Binder design against a C_GCAxxG_C_C family protein

The target was a C_GCAxxG_C_C family protein from a Bacteroidales bacterium.

Target sequence: MNNRERAIKYFMESASCAQSILAVYGPMVGLSEEECFKIGASLGGGVGRKQYICGAINAGAIIIGLKYGNAKHGELEKKSRANLITGEFITECEQAIGSAQCSAILRIDLSNPDEYAIANDTGLFDRVCNNAIEKTAEILEKYLNAENLNE

Starting minibinder: MSEEEMEELAKRIVKKYLKDPERAEAAEKVLFLLIEPAVEDGDLELFEFLFRRFLNRIERMREKEEKEEEAKQ

Backbone model:
């Protein structure tokens, strides 16, 4: 089972988009499985279901930060580079998915109980979010694999 | 079929099942989003599958509306 398939399996087994990406790729950058689930627990539905940044993309940004980011106050060049890399990652995700914003990706209002229930029962979330997870995972791997050659 | 034609058909279909305007609006929105890719791709099998799941859901919503009306009487 490839990593994209593992992420989708987590999502279909009730993990959020953020938890799904973190659970697969977080261990590669030093997180335990428990930390992955806890960190991602409130990032679903575009952070707390407020439908801002896509949970899968947000998780990818966290992983990039753990790989490239500064570990101490005052390491400004590392901080700048991590933000530049993350910005490039998000741009690629936007191009592949159509947007980085949960509200634009889903096009339904998660705070509306009728829209939520109908979308859930008809499989709209699964179809839309599986696509976002797959594309985010594929793109994230490029950033993780390129660094393996230069570490 | 134009986006406006799909929206009008969604309204007519949902109106047969739901009386509450807010529930109807939500159902119309989700139906449009659900069928849009199948219509664009011309995928009749996908359309029938998605539409059947949609109808099963809004039938349960209609039953809930009927129970609410009975509870008020």
């Amino acid at each position: 089972m490839n990593n994209r398939e593992r992420a989708i399996k987590y999502f279909m087994e009730s993990a959020s988009c953020a938890q799904s990406i973190l659970a697969v790729y977080g261990p590669m950058v030093g997180l335990s499985e428990e930390e992955c689930f806890k960190i991602g627990a409130s990032l679903g539905g575009g952070v707390g279901r407020k439908q801002y940044i896509c949970g899968a993309i947000n998780a990818g940004a966290i992983i990039i930060g753990l790989k490239y980011g500064n570990a101490k106050h005052g390491e400004l060049e590392k901080k700048s580079r991590a933000n530049l890399i993350t910005g490039e990652f998000i741009t690629e995700c936007e191009q592949a998915i159509g947007s980085a914003q949960c509200s634009a990706i889903l096009r339904i209002d998660l705070s509306n109980p009728d829209e939520y229930a109908i979308a859930n029962d008809t499989g709209l979330f699964d179809r839309v979010c599986n696509n976002a997870i797959e594309k985010t995972a594929e793109i994230l791997e490029k950033y993780l694999n390129a660094e393996n050659l230069n570490e | 079929m134009s986006e406006e034609e799909m929206e009008e058909l969604a309204k007519r279909i949902v109106k047969k099942y739901l009386k509450d305007p807010e529930r109807a609006e939500a159902a119309e929105k989700v139906l449009f989003l659900l069928i849009e890719p199948a219509v664009e791709d011309g995928d009749l099998e996908l359309f029938e599958f998605l539409f059947r799941r949609f109808l099963n859901r809004i039938e349960r919503m209609r039953e809930k509306e009927e129970k609410e009306e009975e509870a008020k009487q």

All structures and binding effects described here were computed, and only experiments could confirm them.

Round 1. The starting design served as the first reference. Isoleucine was tried in place of its Leu33, which lay in helix 2 against the target's Arg107. Predicted binding was essentially unchanged, and the reference stayed. Ile33 kept that contact and added the target's Leu124 and a backbone hydrogen bond to Arg127, but losses elsewhere may have offset these gains.

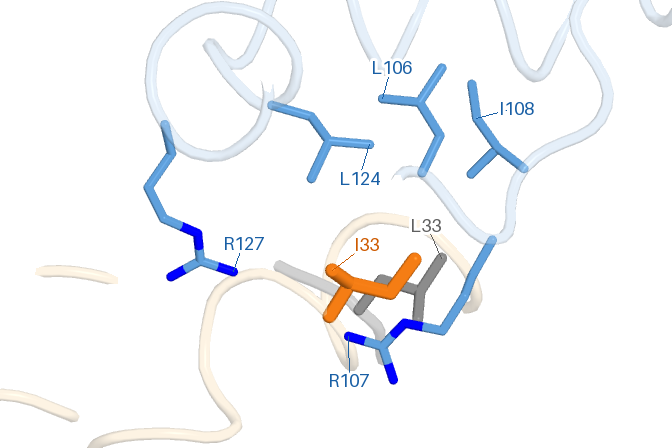
Isoleucine (orange) in place of Leu33 (gray), with target residues including Arg107, Leu124 and Arg127 in blue. Only one of the repeated predictions is pictured each time, with dashes for its possible hydrogen bonds; a bond that most other predictions lack is treated as absent in the text.

Round 2. Tyrosine went in place of the binder's Leu34, a helix 2 residue touching the target's Thr122 and Leu124. The predicted effect was strongly negative. No reliable binding arrangement emerged, perhaps because the bulky ring did not fit where leucine had.

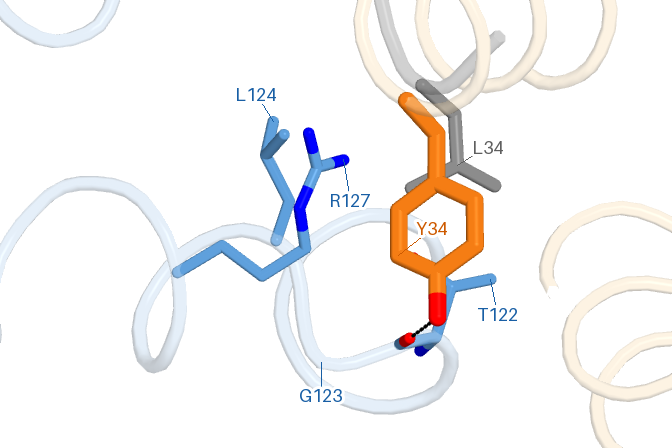
Tyrosine in place of Leu34, near the target's Thr122, Leu124 and Arg127.

Round 3. The binder's Val30 rested against the target's Glu115 and Ile118. With glutamate in its place, the modelled interaction got much weaker. The complex could not be modelled with confidence. A negative charge would probably be both poorly solvated beside Ile118 and repelled by Glu115.

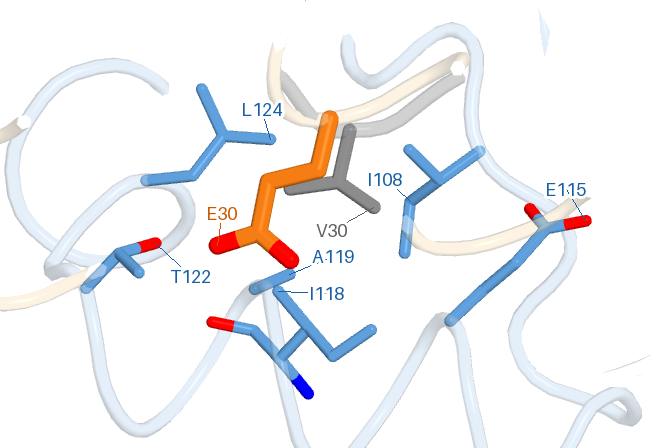
Glutamate in place of Val30, overlaid on the reference pose near the target's Glu115, Ile118 and Leu124.

Round 4. Tyrosine in place of the binder's Lys29, which formed a salt bridge with the target's Glu115, was predicted to diminish binding. Tyr29 touched Glu115 and Arg107 of the target and hydrogen-bonded to the latter's backbone. These contacts apparently could not make up for the lost charge pair.

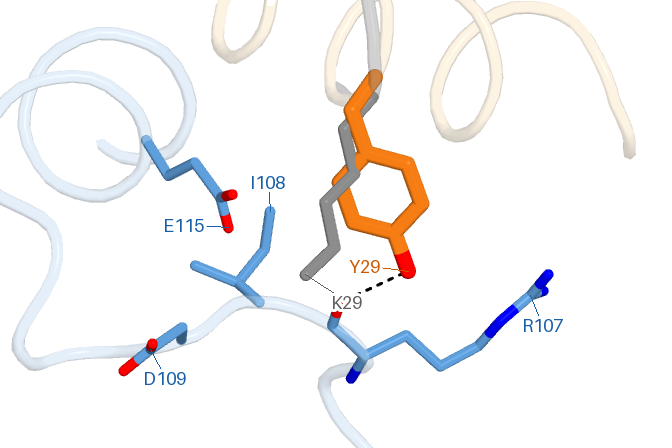
Tyrosine in place of Lys29, beside the target's Arg107 and Glu115.

Round 5. In binder helix 3, methionine was put in place of Phe54, which packed against the target's Ile118 and Thr122. The predicted effect was negative and large. The variant had no dependable pose, suggesting that a flexible hydrophobic chain could not stand in for the flat, rigid ring.

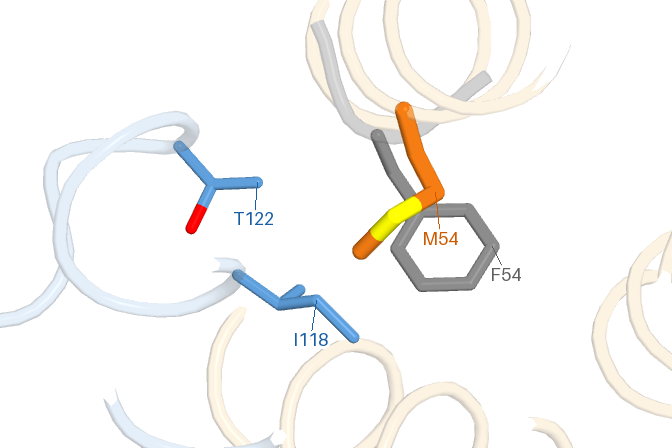
Methionine in place of Phe54, with the target's Ile118 and Thr122.

Round 6. Glutamine was tested in place of the binder's Lys64, a helix 3 residue with no persistent target contact. The modelled interaction got stronger, and this design became the reference. Gln64 also stayed clear of the target. Elsewhere, the binder's Leu50 met the target's Arg127, while Val30, Leu34 and Arg53 of the binder each lost some packing. These shifts did not readily explain the gain.

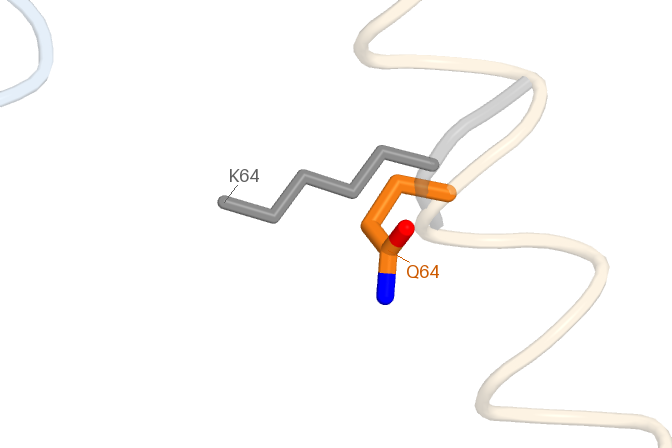
Glutamine in place of Lys64, with no target residue near enough to show.

Round 7. The binder's Tyr17, in helix 1, made no lasting contact with the target. Lysine in its place was predicted to diminish binding sharply. Lys17 made none either, and the binder's Leu50 lost touch with the target's Arg127. The tyrosine may have supported the binder's own fold, though the contacts left the cause open.

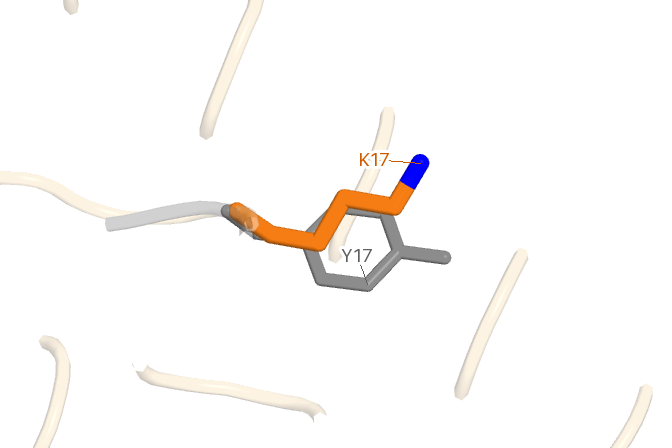
Lysine in place of Tyr17, with no target residue in range.

Round 8. Phenylalanine came in place of the binder's Arg23, which only grazed the target's Asp114 from helix 2. The modelled interaction weakened greatly. No trustworthy pose was found. A positive, water-friendly side chain may have suited this acidic edge even without close contact.

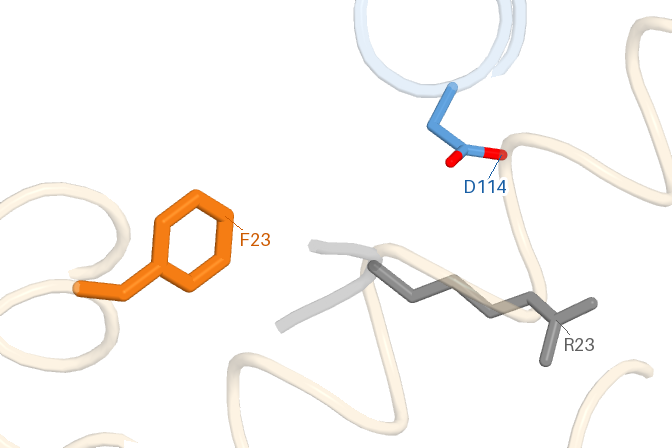
Phenylalanine in place of Arg23, overlaid on the reference pose beside the target's Asp114.

Round 9. The binder's small Ala26 sat against the target's Asp114 and Glu115. For lysine in its place, the predicted effect was strongly negative. Lys26 formed a salt bridge with Glu115 and reached the target's Asn112, but no longer touched Asp114. Close approach of the helix probably mattered more here than an extra charge pair.

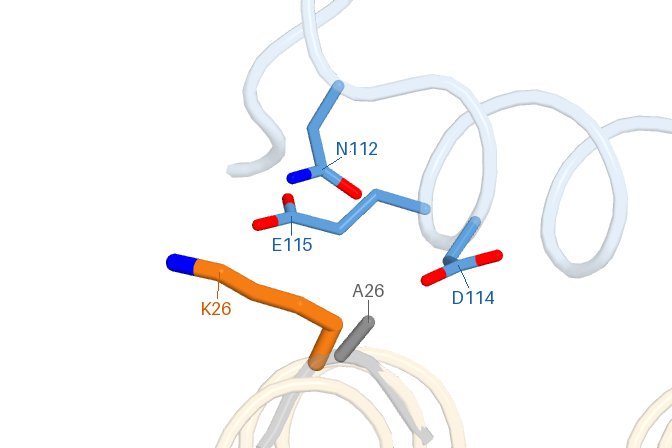
Lysine in place of Ala26, near the target's Asn112, Asp114 and Glu115.

Round 10. Aspartate in place of the binder's Glu36, the salt-bridge partner of the target's Arg107, was predicted to diminish binding greatly. Asp36 made no steady contact with the target. It carried the same charge but, being one carbon shorter, probably could not reach the arginine.

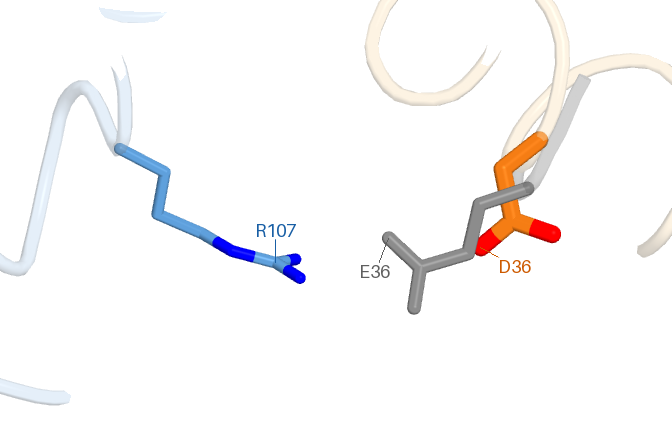
Aspartate in place of Glu36, with the target's Arg107.

Round 11. Isoleucine was placed at the binder's Arg23, which lightly brushed the target's Asp114. The modelled interaction became far weaker. Ile23 scarcely met the target's Asp114 and Ile118, and the binder's Arg57 lost its packing on Ile118. Like phenylalanine, isoleucine removed a positive charge near an acidic surface and offered little in return, a possible reason for both results.

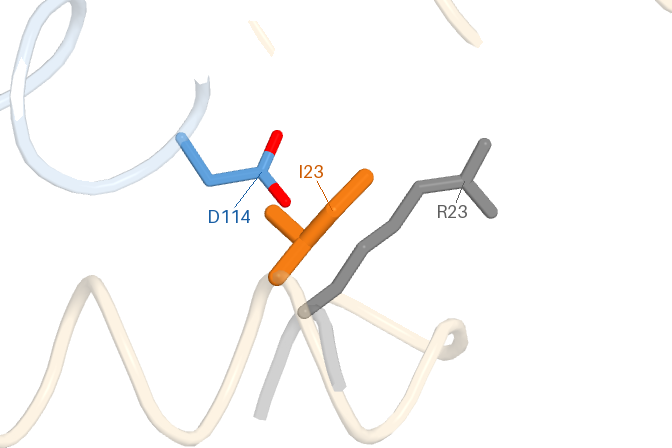
Isoleucine in place of Arg23, beside the target's Asp114.

Round 12. The binder's Ala27, in helix 2, made only slight contact with the target's Ile118. Glutamate in its place had a large negative predicted effect. Glu27 packed against Ile118, while the binder's Phe54 and Met61 both lost hold of it. The larger, charged side chain seemed to crowd out better hydrophobic partners.

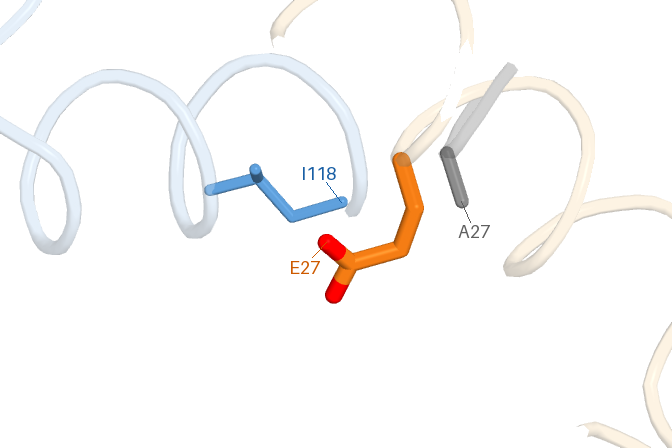
Glutamate in place of Ala27, next to the target's Ile118.

Round 13. Tyrosine in place of the binder's Lys29 was tried on the reference carrying Gln64, where the lysine still paired with the target's Glu115. The modelled interaction got much weaker. This time no convincing pose emerged, which again pointed to the value of that salt bridge.

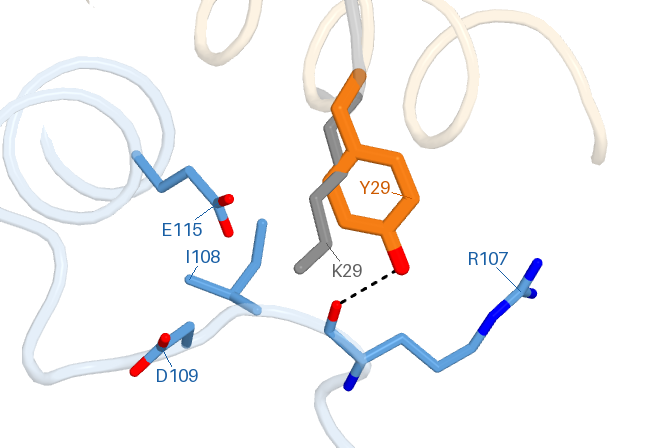
Tyrosine in place of Lys29, near the target's Arg107, Asp109 and Glu115.

Round 14. In helix 3, the binder's Arg57 lay along the target's Ile118 and formed a salt bridge with Asp121. Lysine in its place was predicted to diminish binding. Lys57 kept both interactions and added the target's Thr122, though the binder's Met61 lost contact with the target's Asp114. Charge alone seemed insufficient, and arginine's broad guanidinium group may have fitted better.

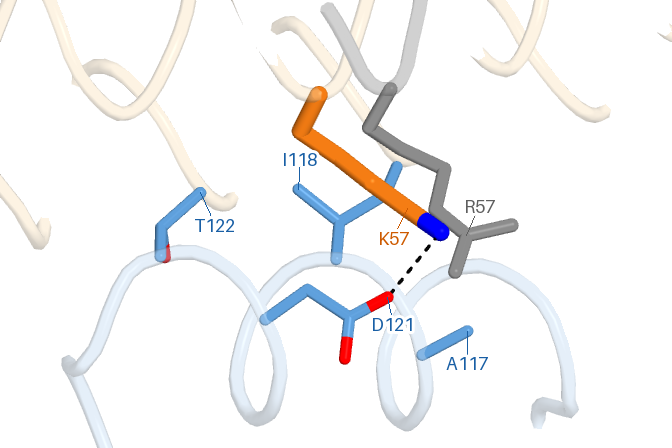
Lysine in place of Arg57, with the target's Ile118, Asp121 and Thr122.

Round 15. Arginine in place of the binder's Leu50, which touched the target's Arg127 from helix 3, was predicted to boost binding. This design became the reference, with Gln64 retained. Arg50 packed against Arg127 despite their like charges. The binder's Leu33 also gained a backbone hydrogen bond to Arg127, and its Arg57 reached the target's Ala117. Arginines can stack, and this or the added contacts may have outweighed the repulsion.

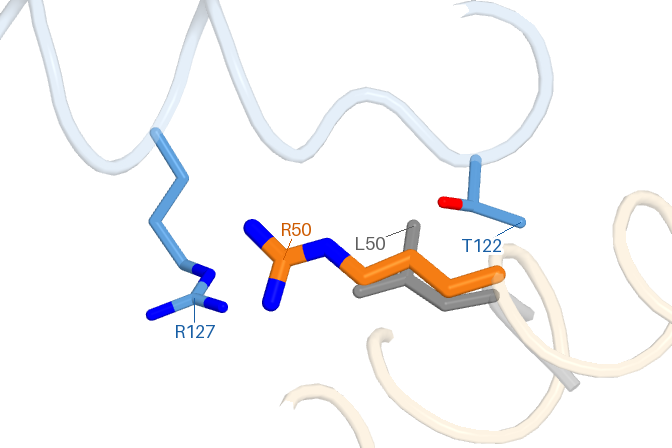
Arginine in place of Leu50, near the target's Thr122 and Arg127.

Round 16. Glutamine went in place of the binder's Arg57, which now touched the target's Ala117 and Ile118 and paired with Asp121. The predicted effect was negative. Gln57 kept only the Ile118 contact. Together with the lysine result, this suggested that the position benefited from arginine's shape and reach as well as its charge.

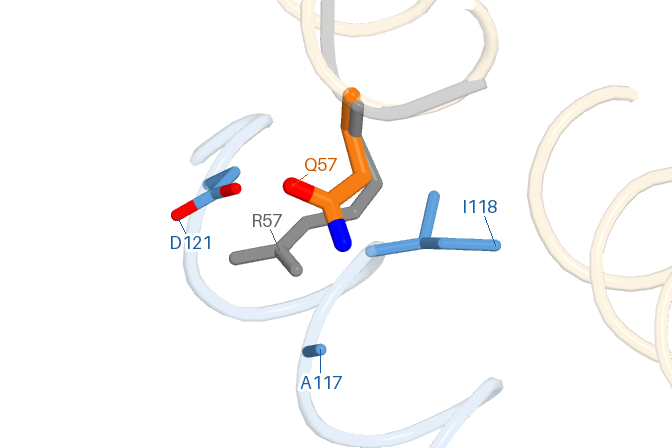
Glutamine in place of Arg57, with the target's Ala117, Ile118 and Asp121.

Round 17. The binder's Phe49, in helix 3, had no consistent target contact. With lysine in its place, the modelled interaction stayed about the same, and the substitution was not kept. Lys49 also remained outside the interface, which probably explained the tolerance.

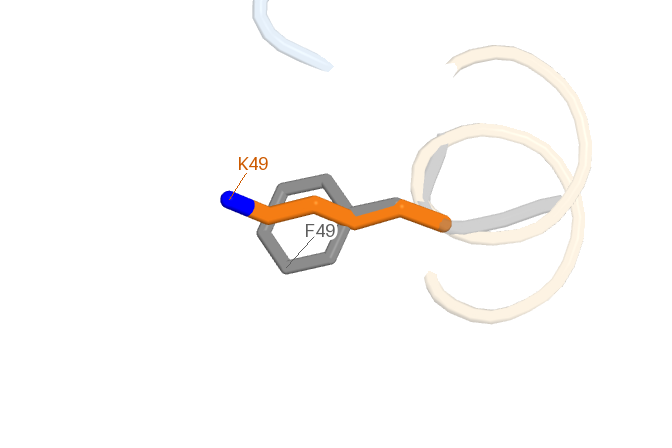
Lysine in place of Phe49, with no target residue close enough to draw.

Round 18. Tyrosine in place of the binder's Phe54, the ring against the target's Ile118 and Thr122, was predicted to diminish binding substantially. Tyr54 retained both contacts, but the binder's Leu33 lost its hydrogen bond to the target's Arg127, and its Arg57 left the target's Ala117. The added hydroxyl may have been hard to accommodate. As with methionine, the site seemed sensitive to any departure from phenylalanine's shape.

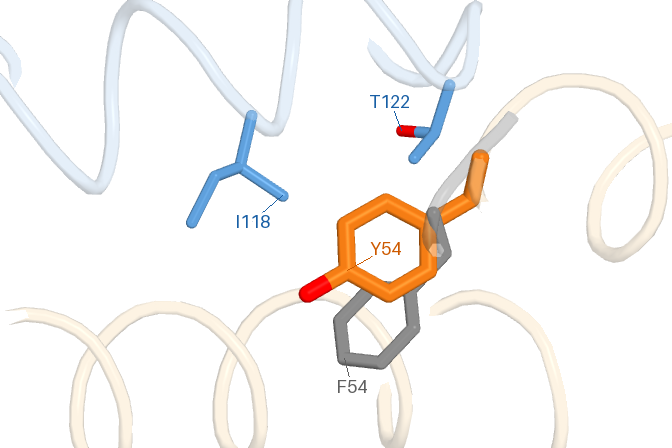
Tyrosine in place of Phe54, against the target's Ile118 and Thr122.

The best design overall was that of round 15, with arginine in place of Leu50 and glutamine in place of Lys64. Its interface was modelled with confidence, and its predicted binding was much stronger than that of the starting design.

Final minibinder: MSEEEMEELAKRIVKKYLKDPERAEAAEKVLFLLIEPAVEDGDLELFEFRFRRFLNRIERMREQEEKEEEAKQ

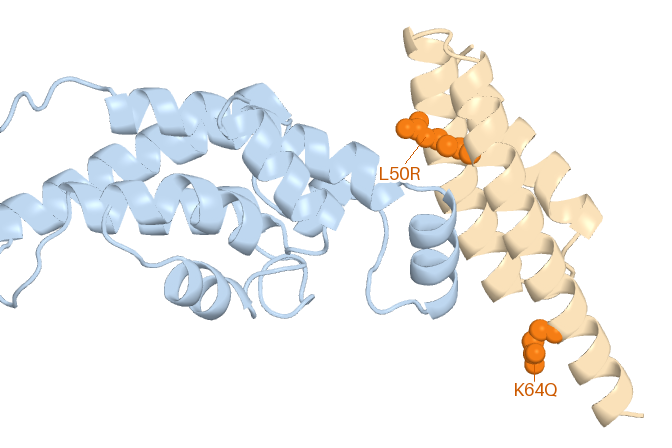
The final complex, with the target in pale blue, the binder in pale orange, and the substituted Arg50 and Gln64 as orange spheres.

The predictions favored a snug hydrophobic center around the target's Ile118, Thr122 and Leu124, supplied by the binder's Val30, Leu33, Leu34, Phe54 and Met61. Position 54 did best with phenylalanine, while position 33 accepted leucine or isoleucine. Alanine at 26 and 27 appeared to leave room for close packing. Around this center, the predictions favored long charged side chains on the binder: Lys29 for the target's Glu115, Glu36 for its Arg107, and Arg57 for its Asp121, which the untested binder residue Arg60 also engaged. They further favored Arg50 against the target's Arg127 and, for less evident reasons, the binder's Gln64, Tyr17 and Arg23.

The predictions argued against acidic residues at binder positions 27 and 30, added bulk at 26, 34 and 54, hydrophobic replacements at 23, and shortening or neutralizing the side chains that formed salt bridges.